Scientist: The target, a phage regulatory CII family protein from Desulfovibrionaceae, reads: MRETVTRITQNMVLGARQSKWVAEQIGKPYPTMMRELNPYDQSAKLGADTLLEIMRVTRDISALEFMAKELGYQLAPVESRKASGLGEE

The starting design, a 76-residue minibinder, reads: SILADILVKAKVEEIMKLVAEFIKTGDPKVEEKIAATLRGLFKDTQGDLVDMVANMDNPNAKKLAKALKEVVKEQQ

In silico complex, binder last:
């Protein structure tokens, strides 16, 4: 099976073993979310806003990394605004 | 637990590849491989996968979901 954003996102949710909790956090019924995450369910599609919420809740950006790589880009964290190693407090 | 997450993701990926093959072919050897891989997963992951297959609008998927529900019941 070829890699797709939907399949990678499915693995993000199932790998976390918290699929019902993820559905609750993103405000979507569990069966609806699972249909949208199933790459073989042609009646439901994974929306971009849902993908973002899943990445936020799971703290797993594998789907975003895949999208960037497919488009010829790489990611950089926004936390670089302060160099790591600056004092705290 | 990072190793456990990696193992779960790998088994889910394997199952979904086999599901795609079963939907296309109806091959009972593929069904048997799916069942064997499913038995090695935690019950919550088993349930998620059975539900996912059962919700597909495809006759082979519905046949598979019925068989996999029996596999899950055997482990109780």
């Amino acid at each position: 099976m070829r890699e797709t954003v939907t399949r990678i996102t499915q693995n993000m949710v199932l790998g976390a073993r918290q699929s019902k909790w993820v559905a609750e956090q993103i405000g979507k019924p569990y069966p609806t979310m699972m249909r949208e995450l199933n790459p073989y369910d042609q009646s439901a599609k994974l929306g971009a806003d849902t993908l973002l919420e899943i990445m936020r809740v799971t703290r797993d950006i594998s789907a975003l990394e895949f999208m960037a790589k497919e488009l010829g880009y790489q990611l950089a964290p926004v936390e670089s605004r302060k160099a790591s190693g600056l004092g705290e407090e | 637990s990072i190793l456990a997450d990696i193992l779960v993701k790998a088994k889910v990926e394997e199952i979904m590849k086999l599901v795609a093959e079963f939907i296309k072919t109806g091959d009972p050897k593929v069904e048997e491989k799916i069942a064997a891989t499913l038995r090695g997963l935690f019950k919550d992951t088993q349930g998620d996968l059975v539900d996912m297959v059962a919700n597909m609008d495809n006759p082979n998927a519905k046949k598979l979901a019925k068989a996999l529900k029996e596999v899950v019941k055997e482990q109780q």

What is the site like?

Colleague: The target presents helical residues, including Leu14, Tyr30 and Met34, and loop residues such as Arg17 and Tyr40. The binder meets them mainly with its first and third helices. All structures and binding effects here are computed rather than measured. Each candidate is compared with the reference, the best design so far.

Scientist: How would you label the binder swap Lys9Arg: beneficial, detrimental or neutral?

Colleague: Neutral, by prediction. In the first helix, either positive side chain lies against target Asn11 and Gly15 and forms a salt bridge with Asp60.

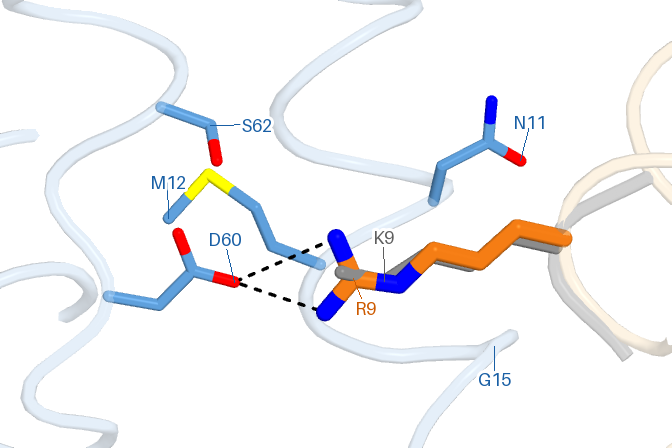
Lys9Arg near target Asn11, Gly15 and Asp60, with the old side chain gray, the new orange and target residues blue. Each close-up shows one of several predicted models, with close polar atoms joined by dashes; only those that persist from model to model count as bonds in the text.

Scientist: Would you expect Lys9Pro + Phe42Arg + Ala54Ser to help engagement?

Colleague: No, it should hinder it, and no reliable pose emerges. Proline may disrupt the first helix, and arginine replaces a loop ring touching target Arg17, risking repulsion. Binder Ala54 has no stable contact to lose. The blame cannot be divided.

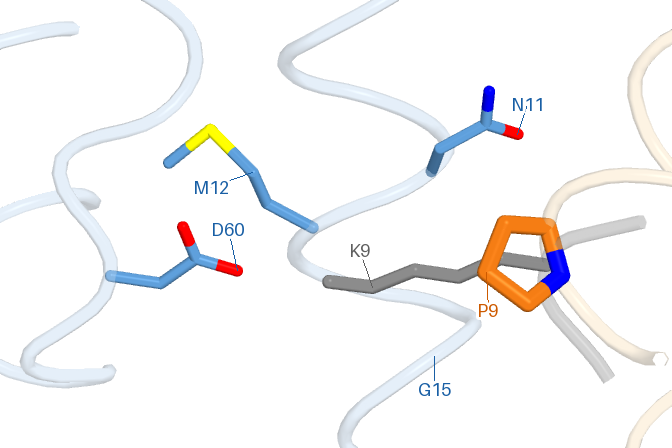
Lys9Pro near target Asn11, Gly15 and Asp60.

Scientist: Is Met56Phe better, worse or a tie?

Colleague: Predicted worse, with the binder's placement uncertain. Its loop methionine rests on target Asn38 and Tyr40, where a rigid ring may fit less well than a flexible chain.

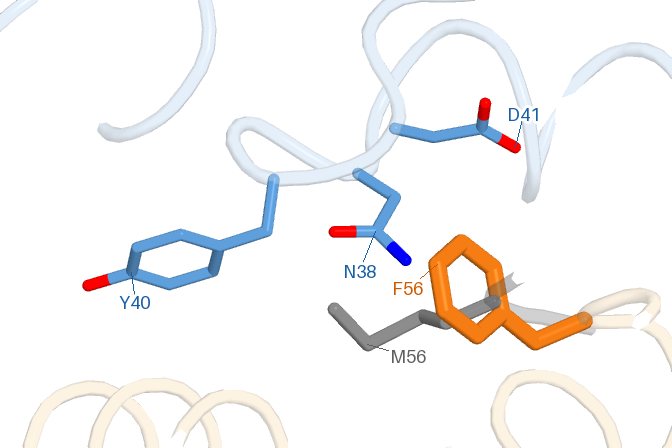
Met56Phe near target Asn38 and Tyr40.

Scientist: Which way, if any, does Asp48Asn move binding?

Colleague: Downward in the predictions, without a dependable pose. From the third helix, Asp48 hydrogen-bonds to target Ser19 and Tyr30 and touches Leu14 and Met34. Asparagine is similar in size, so the charged carboxylate's strength as an acceptor probably matters.

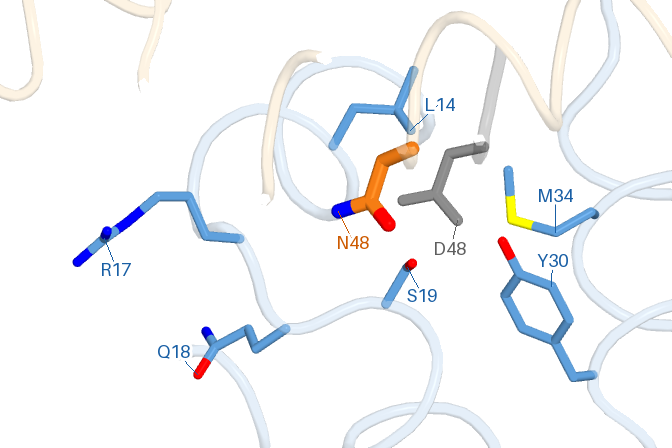
Asp48Asn near target Leu14, Ser19, Tyr30 and Met34.

Scientist: What label fits Val12His?

Colleague: Computed as detrimental, again with no trustworthy pose. The first helix's Val12 meets target Leu14, a hydrophobic pairing that larger, more polar histidine presumably spoils.

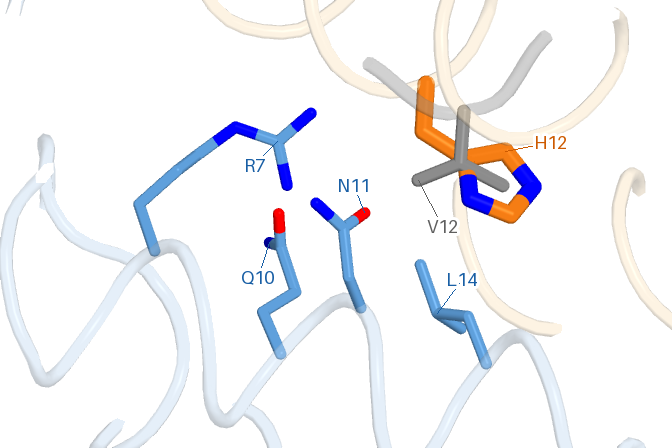
Val12His near target Leu14.

Scientist: Should Glu13Asp + Asn55Met help?

Colleague: Yes, it is predicted to, and it becomes the reference. In the first helix, shorter Asp13 keeps the salt bridge to target Arg7, sheds the like-charge approach to Glu3 and hydrogen-bonds to Asn11. In the third, Asn55 touches only target Arg35, whereas methionine also reaches nonpolar Pro31 and Met34. Either swap could be responsible.

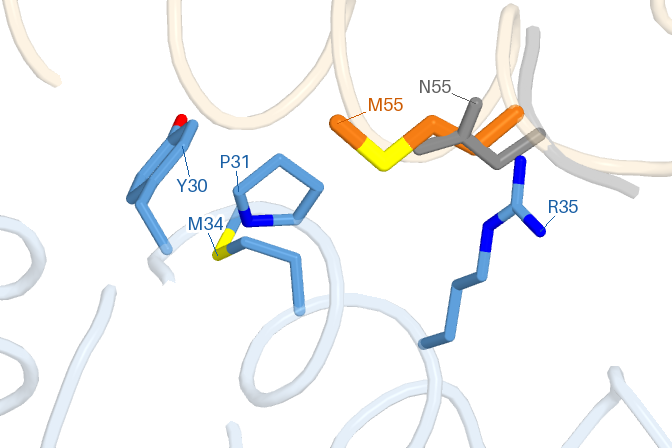
Asn55Met near target Pro31, Met34 and Arg35.

Scientist: How would you tag Lys9Arg on this reference?

Colleague: A predicted tie. Arginine still touches target Asn11 and pairs with Asp60, though the backbone hydrogen bond to Asn11 disappears. Lysine stays.

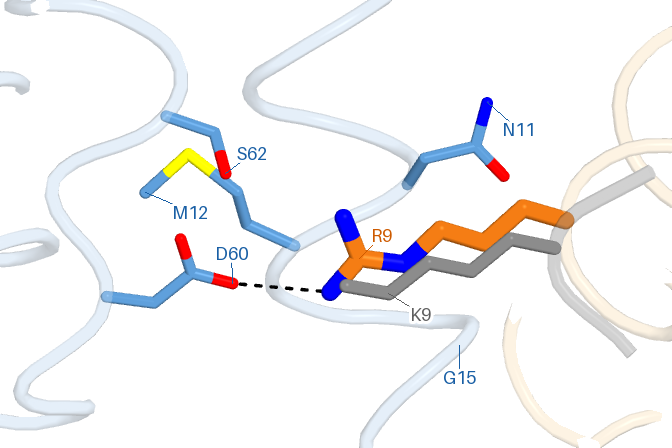
Lys9Arg near target Asn11 and Asp60.

Scientist: Where does Val8Glu + Ala36Ser + Asp51Val take binding?

Colleague: Upward, as modelled, so all three carry forward. Binder positions 8 and 36, in the first and second helices, make no lasting target contact before or after. In the third, position 51 trades a hydrogen bond to target Tyr30 for packing against Tyr30, Pro31 and Met34. That hydrophobic fit is a plausible cause, though not isolated. Binder Asp5 also gains a salt bridge to target Arg17, while Lys9 loses its own.

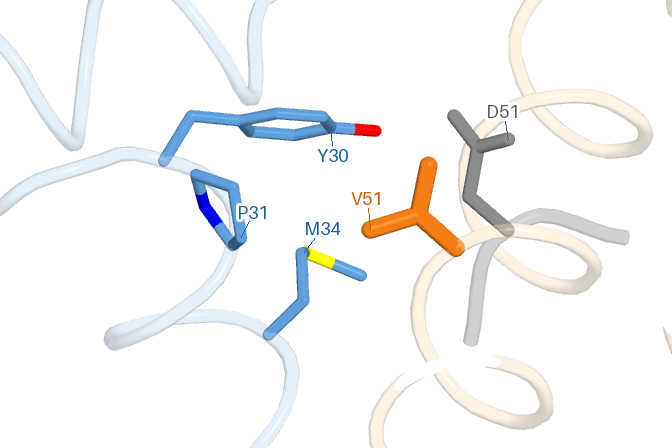
Asp51Val near target Tyr30, Pro31 and Met34.

Scientist: And your label for Lys17Tyr + Leu49Lys + Met52Gln?

Colleague: Strongly detrimental by prediction, with no convincing pose. Binder Lys17 and Leu49 only graze target Met1 and Leu14, respectively, while Met52 lies against Gln10 and Asn38. Making the third helix more polar may hurt packing or folding, but no single swap can be blamed.

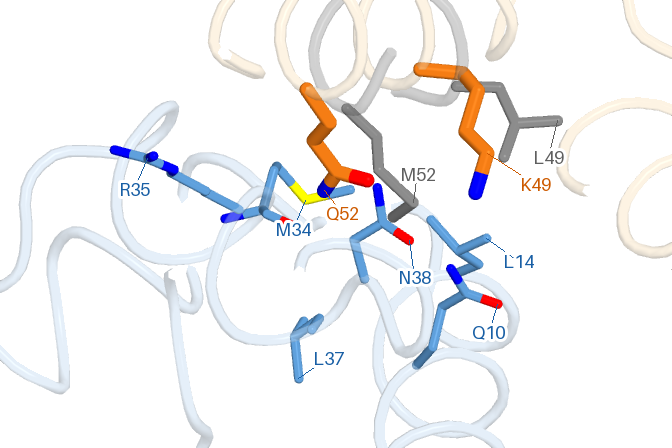
Met52Gln and Leu49Lys, laid onto the earlier design's pose, near target Gln10, Leu14 and Asn38.

Scientist: Would Met56Ile aid engagement?

Colleague: No, it is expected to hinder it greatly. Isoleucine still touches target Tyr40, but binder Val51 loses Pro31 and Met34, and new contacts from binder Lys9 and Met52 apparently fail to compensate. Given the phenylalanine result, this spot seems to suit a flexible, unbranched chain.

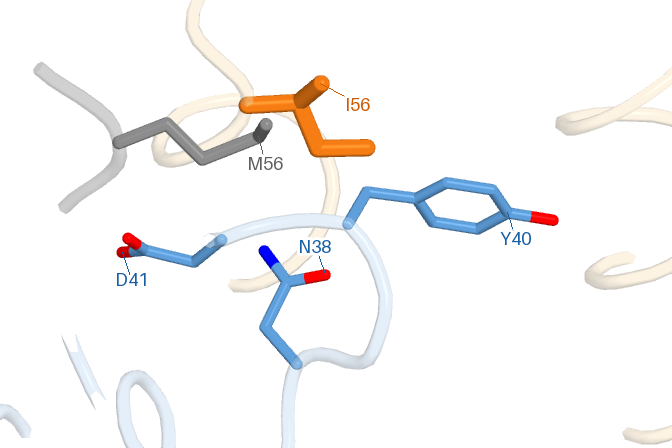
Met56Ile near target Asn38 and Tyr40.

Scientist: What tag does Lys9Arg get now?

Colleague: A computed tie. Lysine rests against target Asn11, while arginine merely brushes Asn11 and Arg7. The choice seems unimportant, and lysine remains.

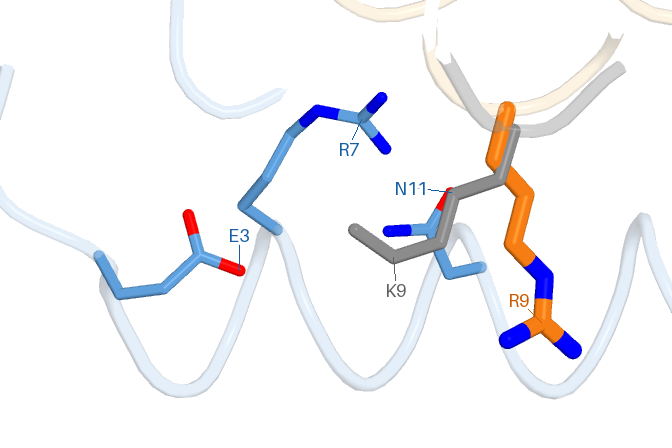
Lys9Arg near target Arg7 and Asn11.

Scientist: Does Val19Ile shift binding either way?

Colleague: Upward, by prediction, making it the reference. Neither side chain at this first-helix position keeps contact with the target. Binder Met16 gains target Pro39, and binder Asp13 loses its hydrogen bond to Asn11. The extra carbon might adjust the binder's own packing, but the contacts offer no clear explanation.

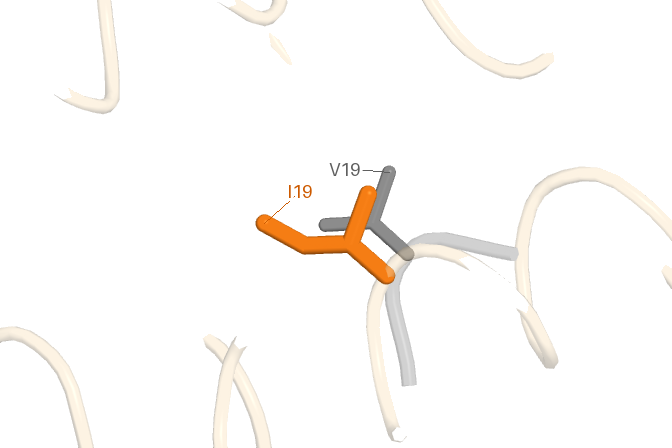
Val19Ile, with no target residue close enough to draw.

Scientist: Is Phe42Glu beneficial, detrimental or neutral?

Colleague: Modelled as detrimental. The binder's ring lies against target Arg17, while glutamate makes no stable contact despite its opposite charge. Arginine can pair with an aromatic face, which seems more useful here.

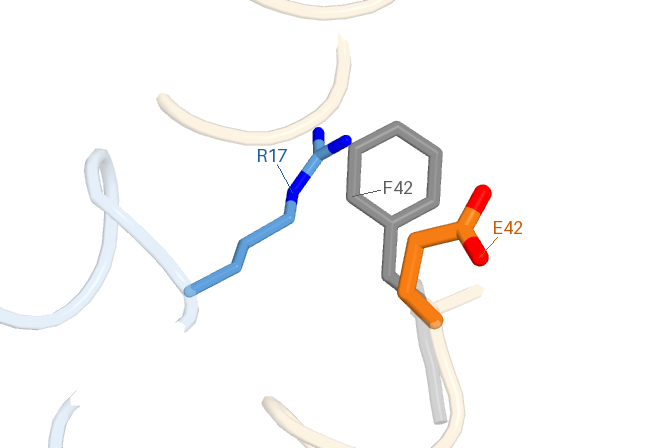
Phe42Glu near target Arg17.

Scientist: Do you expect Val12Ala + Asp13Glu to help?

Colleague: No, predicted engagement suffers. Alanine hardly reaches target Leu14. Glutamate still touches target Arg7 but loses the salt bridge and again approaches negative Glu3. Either could cost, even though binder Asp44 gains a salt bridge to target Arg17.

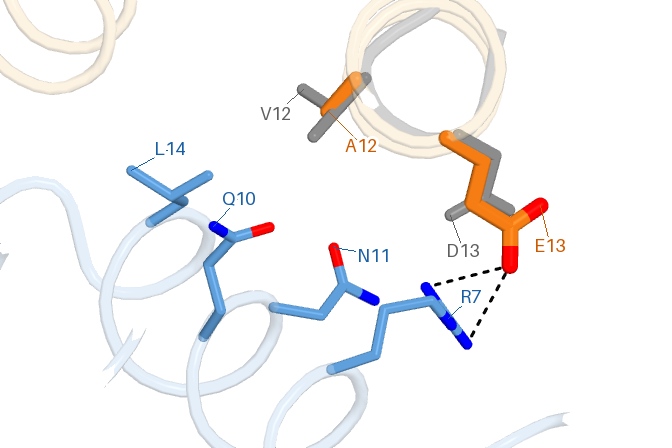
Val12Ala and Asp13Glu near target Arg7 and Leu14.

Scientist: How would you tag Phe42Tyr?

Colleague: Predicted better, and it becomes the reference. Tyrosine keeps a ring against target Arg17, and binder Asp44 forms a salt bridge to that arginine. The ring and its hydroxyl may help position it, since the bridge also appears in the previous, poorer candidate and seems insufficient alone.

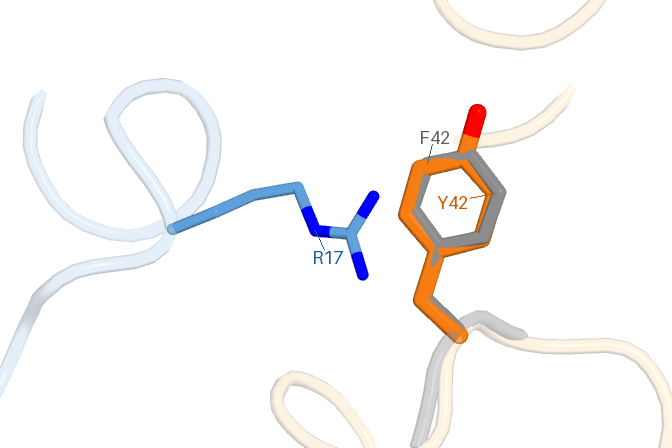
Phe42Tyr near target Arg17.

Scientist: In what direction does Val12Pro + Asp48His + Met52Ser move binding?

Colleague: Sharply downward in the predictions, with no credible pose. Proline may distort the first helix beside target Leu14. Histidine removes the carboxylate bonded to target Ser19 and Tyr30, and serine is probably too short to replace methionine against Met34 and Asn38. Their separate costs are unknown.

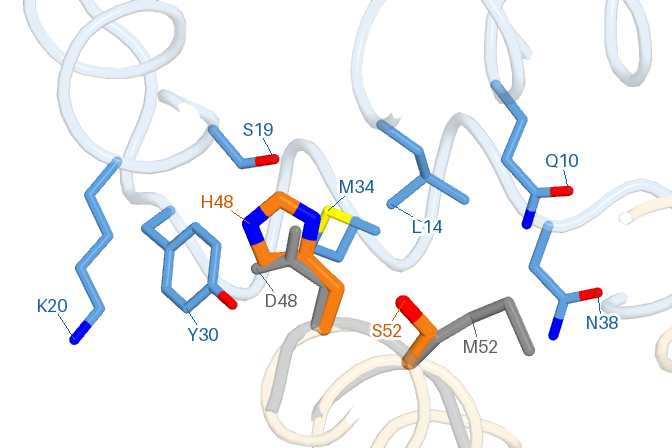
Asp48His and Met52Ser, laid onto the earlier design's pose, near target Ser19, Tyr30, Met34 and Asn38.

Scientist: Which label suits Met16Asn + Met55Ala?

Colleague: Neutral, as computed, so both methionines stay. In the first helix, Asn16 keeps target Pro39 and Tyr40 and replaces packing against Gln10 with a hydrogen bond. Ala55 still touches target Pro31 and Arg35. Methionine seems dispensable at both positions, although opposing effects could cancel.

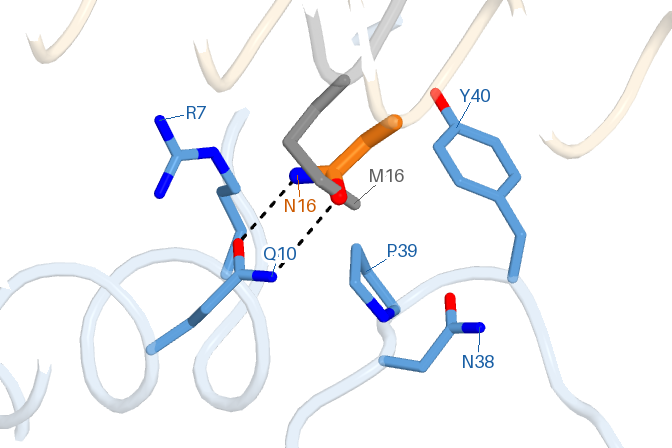
Met16Asn near target Gln10, Pro39 and Tyr40.

Scientist: Which design comes out best overall?

Colleague: The one with Val8Glu + Glu13Asp + Val19Ile + Ala36Ser + Phe42Tyr + Asp51Val + Asn55Met. It is predicted to be far better than the start, with a confidently modelled interface. It reads: SILADILEKAKVDEIMKLIAEFIKTGDPKVEEKIASTLRGLYKDTQGDLVVMVAMMDNPNAKKLAKALKEVVKEQQ

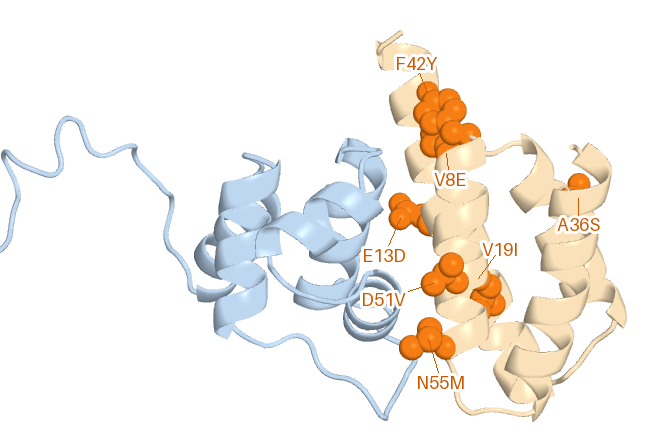
The final complex, with the target pale blue, the binder pale orange and side chains differing from the start as orange spheres.

Scientist: So what does this target want from a binder?

Colleague: The predictions favor aspartate at binder position 48, bonding to target Ser19 and Tyr30, surrounded by nonpolar packing: Val12 against target Leu14, Val51 against Tyr30, Pro31 and Met34, and Met52 against Met34 and Asn38. They favor flexible Met56 beside target Tyr40, and an aromatic ring at binder 42, preferably tyrosine, joining Asp44 at target Arg17.

Binder positions 16 and 55 contribute contacts but appear to tolerate smaller side chains, and 9 accepts lysine or arginine. Isoleucine is preferred at 19. Aspartate looks preferable at 13, though evidence there, as at 51 and 52, comes only from combined swaps.

The predictions argue against removing the carboxylate at 48, putting charge at 42, placing a ring or branched chain at 56, or using histidine at 12. Candidates with proline in the first helix or polar residues at 52 also fare poorly.